The target is a flavin reductase family protein: MARLPTGVSIVTTRHGGGADHGFTAGTVTSVSLDPPLVSVCVARDANCYPAFAAASSFVVSVAGPGQAALARLFATKRADKFAGGRFRRTGCGALAVDGARLVLECRVWARYAGGDHDILVGEVIGGEVGEGDALVFVDRVFGTIAS

The starting design is a 94-residue minibinder: NALERLLSKTNLSPKDKRALQAYFNELMNFAARNDVSRSMKAFGVFNFFQIIVNGVEDGFSPEEIEKFAKDFLKKFKKAVKKQKKKKKKKKKKQ

The two are predicted to dock like this:
């Protein structure tokens, strides 16, 4: 499935109490061009699931140069994921990863049950292209996004 | 640029890489000419990169990947124009 190094993404939200939550997604899928929609799966047993279940917005940061370690961190269940990285606050409220290849700011459009995951659909309402940044292939993607 | 580095990790020929680069440049030129929003520009780039990655991973020929890129560009331009019309209608109703 992921034989070529691909755009591993860090997906973030800010819960109503102001806390930031996030996980690493192996796949973010384009769903529609008009409106511009993407989808991502959130595991129902992930520590961050309650935040995403209640979220009104989320940010997708497609990993850029030197970000494999950060992507691995966000694939874990650790509580202190945001302590060591460089981030910036976006207009939708969630943090974007500094140096990301691409940033998509999303308003939640819909949620669908997908067995042991929810399918979270977001309308792209903001974004940034990381011009000048080199793409970085992640040498290993241990495959469990929010699992 | 970012696309050049992505393409360098594929087994596509130099000729095929140049063709995909040309379509990407057309996307970026269209976005500049039409004052495309930052969000829609980022979304367009996201889609373009996914077409290349998924096309290679799923075993499509270079010709098929180039057709996907070309077809995407047509659809993207149409979507941008449609969204501009919607924004003008909303402004007039306000």
């Amino acid at each position: 499935m992921a034989r070529l190094p691909t755009g591993v993404s860090i997906v973030t939200t800010r819960h109503g109490g102001g806390a930031d939550h996030g996980f690493t997604a192996g796949t973010v899928t384009s769903v529609s061009l008009d409106p511009p929609l993407v989808s991502v799966c959130v595991a129902r047993d992930a520590n961050c699931y309650p935040a995403f279940a209640a979220a009104s917005s989320f940010v997708v940061s497609v990993a850029g140069p030197g970000q494999a370690a950060l992507a691995r961190l966000f694939a874990t269940k650790r509580a202190d994921k945001f302590a060591g990285g460089r981030f910036r606050r976006t207009g939708c409220g969630a943090l974007a990863v500094d140096g990301a290849r691409l940033v998509l700011e999303c308003r939640v459009w819909a949620r669908y049950a997908g067995g042991d995951h929810d399918i979270l659909v977001g309308e792209v309402i903001g974004g940034e292209v990381g011009e000048g940044d080199a793409l970085v292939f992640v040498d290993r993607v241990f495959g469990t996004i929010a699992s | 640029n970012a696309l050049e580095r992505l393409l360098s990790k594929t087994n596509l020929s130099p000729k095929d890489k140049r063709a995909l680069q040309a379509y990407f440049n057309e996307l970026m030129n269209f976005a500049a000419r039409n004052d495309v929003s930052r969000s829609m520009k980022a979304f367009g780039v996201f889609n373009f990169f996914q077409i290349i990655v998924n096309g290679v991973e799923d075993g499509f020929s270079p010709e098929e990947i180039e057709k996907f890129a070309k077809d995407f560009l047509k659809k993207f331009k149409k979507a941008v124009k449609k969204q501009k019309k919607k924004k003008k209608k909303k402004k007039k109703k306000q």

The site spans several target strands and their neighbouring loops. It offers nonpolar side chains such as V28, L33, V38, L102, L104 and V129, alongside polar S30 and charged D34, R101 and E128. The binder meets it mainly through helix 3, with further contacts from helices 1 and 4. All structures and binding outcomes described here are computed predictions, not measurements.

Problem: How does the starting design respond to F to T at position 46 and Q to F at position 50?

Solution: Predicted affinity decreases sharply. On binder helix 3, F46 lies against target V28, S30, V38, L102 and L104, while Q50 hydrogen-bonds to the backbone of target V28. The mutant cannot be placed reliably. Threonine offers less nonpolar surface and phenylalanine cannot make that hydrogen bond, so either edit could be responsible.

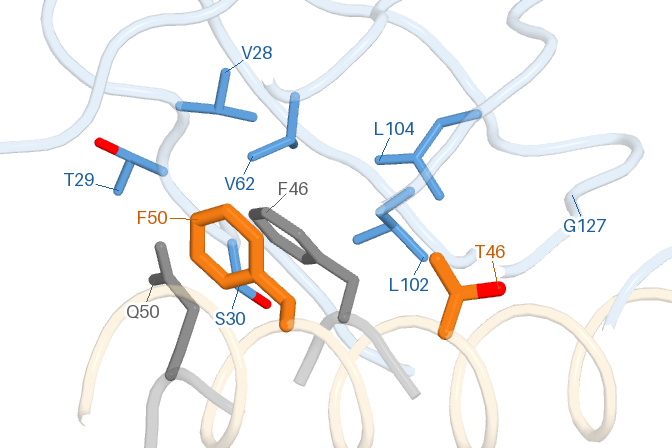
F to T at position 46 and Q to F at position 50, with old side chains gray, new ones orange, and target residues including V28, S30 and L102 blue. Only one of the repeated predictions is pictured each time, with dashes for its possible hydrogen bonds; a bond that most other predictions lack is treated as absent in the text.

Problem: What follows from A to W at position 42 with F to Y at position 72?

Solution: The mutant ranks far lower. Binder A42 sits against target G127 and E128, and F72 on helix 4 touches target L33. No dependable pose remains afterward. Tryptophan may crowd the target strand, though the tyrosine could also contribute.

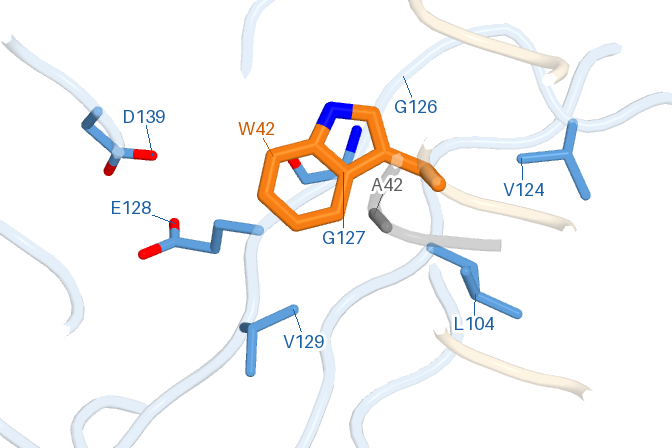
A to W at position 42, near target G127, E128 and V129.

Problem: What about A to L at position 42 with E to I at position 57?

Solution: This pair underperforms in silico. Binder A42 originally meets target G127 and E128, and binder E57 meets target L4, but the mutant's placement is uncertain. Limited room at position 42 would fit both substitutions, although neither is tested alone.

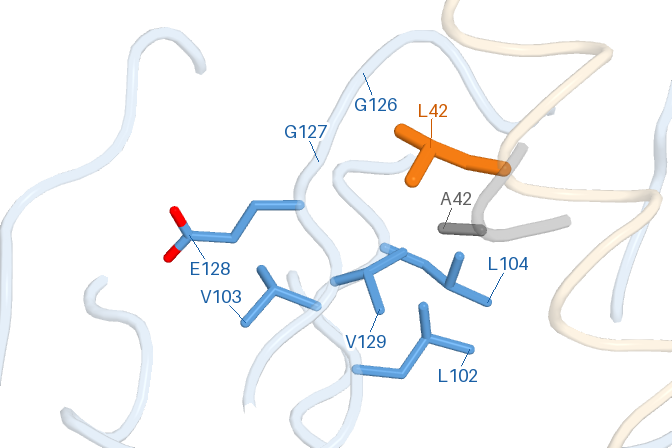
A to L at position 42, with target L104, G127 and E128.

Problem: What does F to A at position 46 do by itself?

Solution: Predicted affinity is much lower, so the starting design remains the working design. Alanine removes the ring that covers the target patch around V38, L102 and L104, and no convincing complex emerges. This single edit suggests that binder F46 is a hydrophobic anchor.

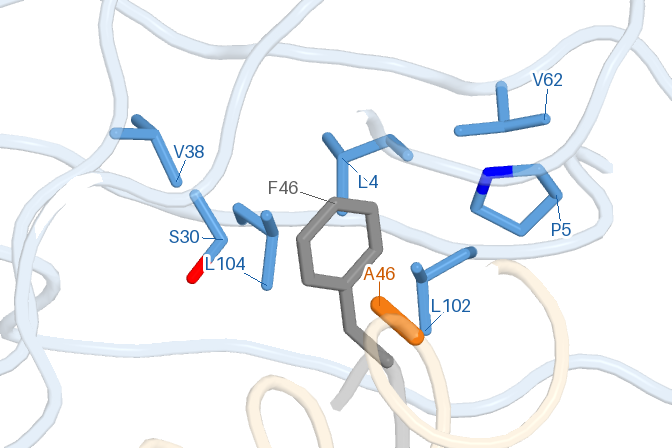
F to A at position 46, facing target V38, L102 and L104.

Problem: How does S to A at position 39 fare?

Solution: Predicted affinity increases, and the mutant becomes the working design. On helix 3, serine touches target I125 and G126; alanine keeps both and adds V124. Dropping the hydroxyl plausibly suits this nonpolar spot. The gain comes even though binder A42, F43 and V56 lose contact with target E128, L37 and L4, respectively.

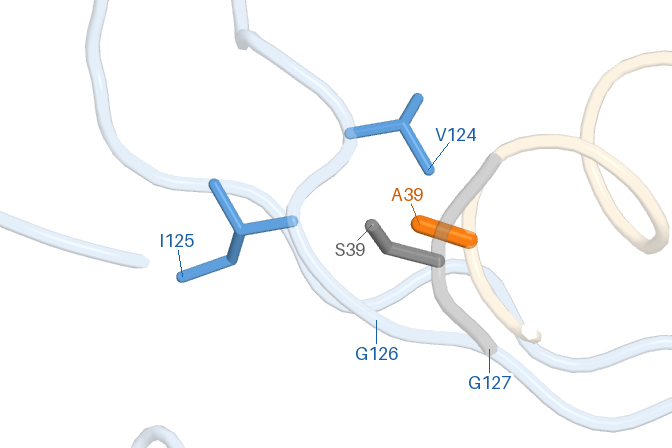
S to A at position 39, beside target V124, I125 and G126.

Problem: Where does a mutant with A to E at position 39 and F to H at position 72 rank?

Solution: It ranks far lower than the working design. The contacts of binder A39 with target V124 to G126, and of binder F72 with target L33, give way to an uncertain pose. Both edits bring polar groups to nonpolar surfaces, which may explain the decline.

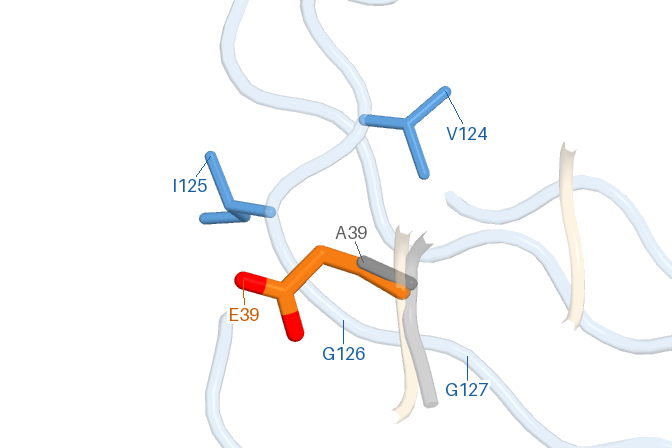
A to E at position 39, with target V124 through G127.

Problem: What is the effect of A to I at position 39?

Solution: The mutant is a much poorer predicted binder. Isoleucine touches target V124, I125 and G126 just as alanine does, while binder F43 trades target S32 for L37. The branched side chain may nudge the helix, but the contacts do not explain so large a drop.

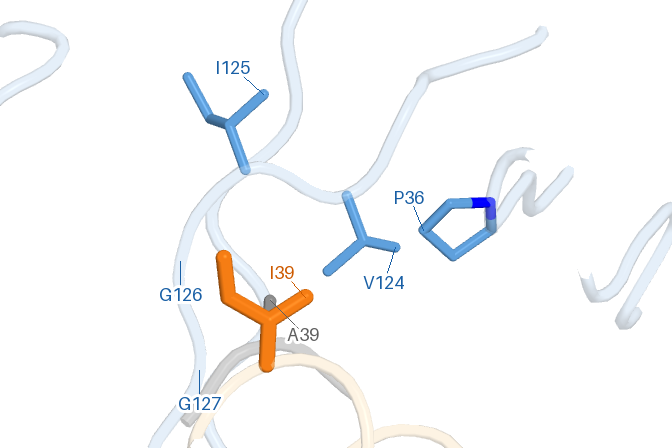
A to I at position 39, near target P36, V124 and I125.

Problem: What happens with R to E at position 5 and N to K at position 47?

Solution: The mutant outperforms the working design in silico, and both edits are kept. On helix 1, R5 forms a salt bridge with target D133; E5 instead pairs with target R101 and rests on P65. Binder K47 preserves the asparagine's hydrogen bond to target S30. Elsewhere, binder A79 gains target L33 and binder F43 loses target V124. The new charge pair may help, but neither edit is isolated.

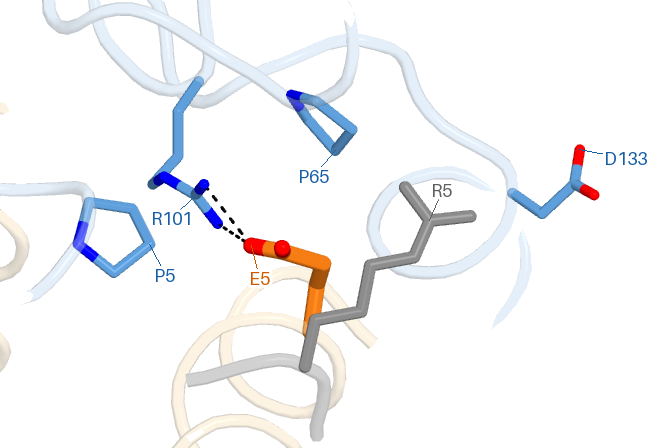
R to E at position 5, among target P65, R101 and D133.

Problem: How does R to T at position 38 compare?

Solution: Predicted affinity is lower. R38 on helix 3 hydrogen-bonds to the backbone of target G127 and forms a salt bridge with E128. Threonine only grazes target G126 and G127, and binder A39 loses G126. Arginine's reach and charge probably both matter here.

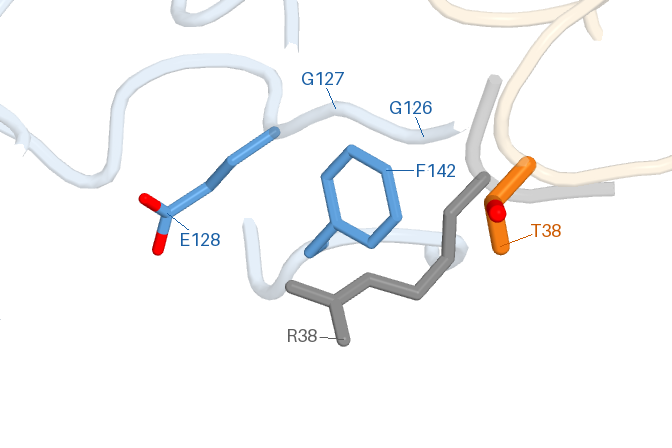
R to T at position 38, beside target G126, G127 and E128.

Problem: What comes of N to Y at position 29?

Solution: Predicted affinity is essentially unchanged, and the edit is not kept. Neither side chain at this helix 2 position makes lasting contact with the target, which likely explains the result.

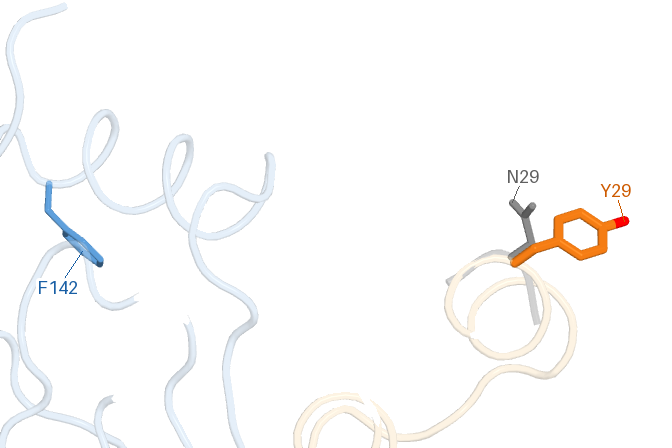
N to Y at position 29, with target F142.

Problem: How do A to H at position 39 and F to D at position 49 perform together?

Solution: The mutant ranks about level, so the working design stands. Histidine retains alanine's contacts with target V124 to G126. On helix 3, D49 replaces the ring's packing against target R101 with a salt bridge, while binder E5 loses its own bridge to R101. These effects may offset one another, but the tolerated histidine warns against explaining position 39 by size alone.

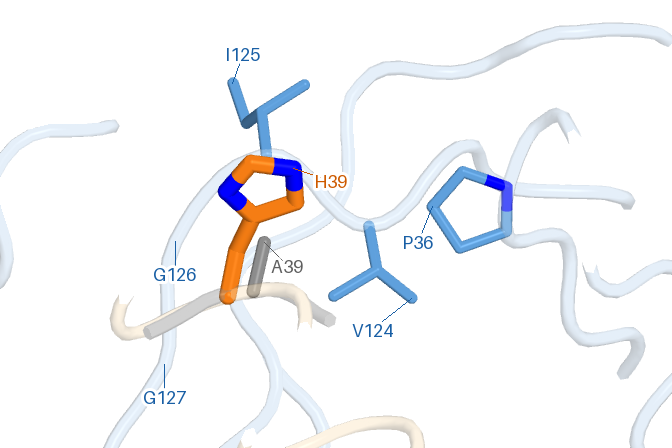
A to H at position 39, against target V124, I125 and G126.

Problem: What does L to Y at position 6 change?

Solution: The mutant underperforms in silico. L6 on helix 1 rests against target T6, whereas tyrosine finds no stable partner, and binder F49 loses its contact with target R101. The larger ring may fit this edge of the site poorly.

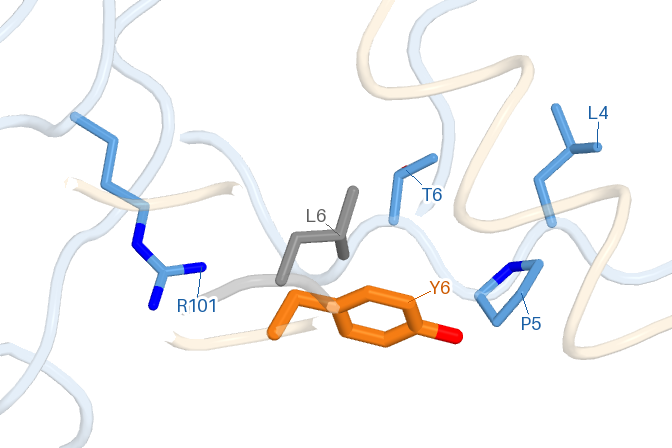
L to Y at position 6, near target P5, T6 and R101.

Problem: What results from F to W at position 24, Q to E at position 50 and Q to R at position 83?

Solution: Predicted affinity is higher, and all three edits are carried forward. On helix 2, W24 reaches target V129, where phenylalanine has no consistent contact. Binder E50 keeps the hydrogen bonds to target S30 and its backbone but gives up the one to V28. On helix 4, R83 replaces a hydrogen bond to target D34 with packing and a salt bridge. Binder A39 loses target G126. Added nonpolar contact and charge pairing are plausible causes, though credit cannot be divided.

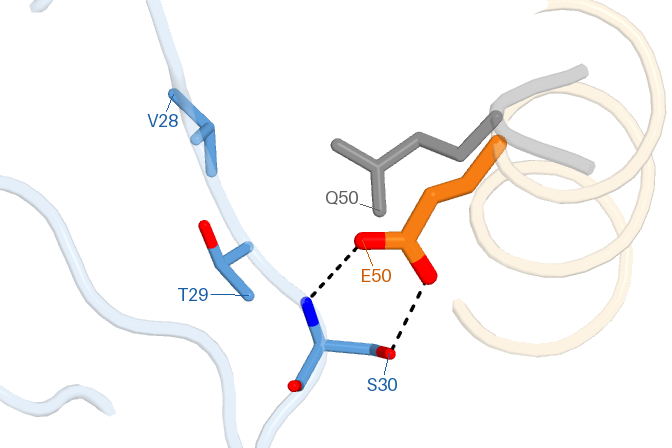
Q to E at position 50, alongside target V28, T29 and S30.

Problem: How does the design respond to A to L at position 39 with K to Y at position 82?

Solution: Predicted affinity decreases greatly. Alanine touches target V124 and I125, while leucine shifts to I125 and G126. On helix 4, either residue at position 82 merely brushes target D34. Given the isoleucine result, leucine is the likelier cause, but this pair does not prove it.

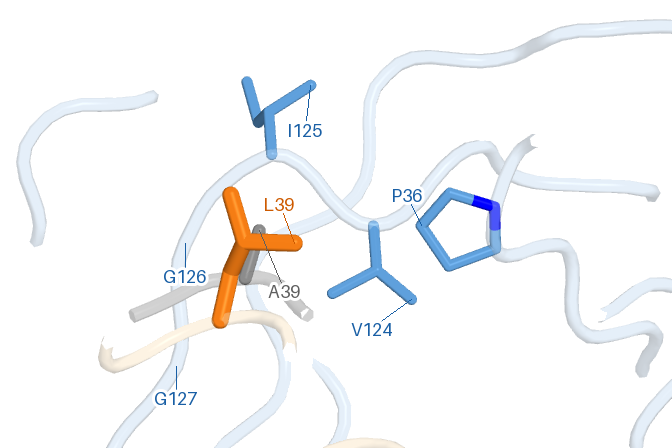
A to L at position 39, with target V124, I125 and G126.

Problem: Where do V to A at position 45 and F to Y at position 76 leave the design?

Solution: The mutant is a comparable predicted binder and is not adopted. On helix 3, alanine still reaches valine's partners, target L102 and V129. On helix 4, either ring at position 76 only skims target L33. The preserved contacts are consistent with little change.

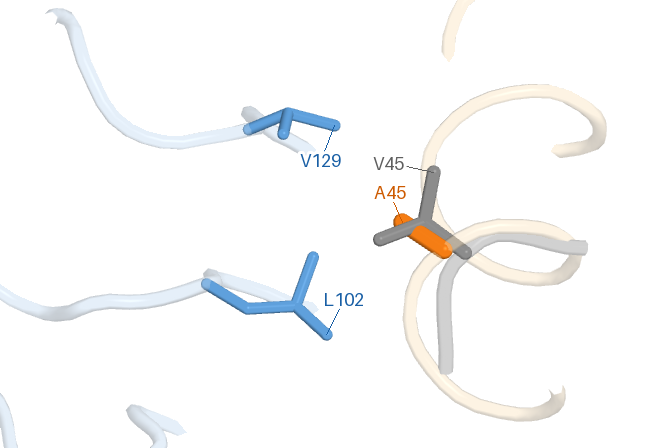
V to A at position 45, next to target L102 and V129.

The best design overall carries E5, W24, A39, K47, E50 and R83, and ranks far higher than the start, with a confidently predicted interface: NALEELLSKTNLSPKDKRALQAYWNELMNFAARNDVSRAMKAFGVFKFFEIIVNGVEDGFSPEEIEKFAKDFLKKFKKAVKKRKKKKKKKKKKQ

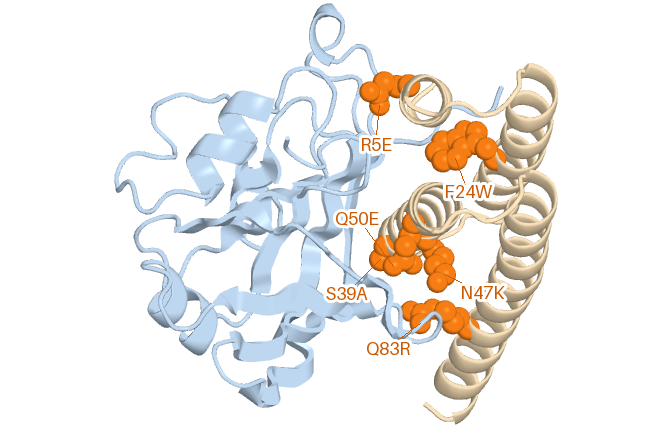
The final complex, with the target pale blue, the binder pale orange, and side chains that differ from the start as orange spheres.

The predictions favor a helix that lays aromatic side chains across the target's strands. Binder F46 covers the target patch around V38, L102 and L104 and is the best-supported anchor. Binder F43, never edited, meets target L33, P36 and V38. Alanine is favored at binder position 39 and probably at 42, close to the target strand from V124 to G127, while position 45 appears to accept valine or alanine.

Around this core, the predictions favor complementary charges: binder R38 with target E128, binder E5 with target R101, and binder R83 and K86 with target D34. Polar binder residues at 47 and 50 hydrogen-bond to target S30, and binder W24 covers target V129. Of these surrounding positions, only 38 is tested alone.

The binder edits to avoid are shrinking F46, replacing R38 with threonine, and placing isoleucine at 39 or tyrosine at 6. Leucine or glutamate at 39, bulky residues at 42 and more polar rings at 72 also accompany lower predicted affinity, though that evidence comes only from paired edits.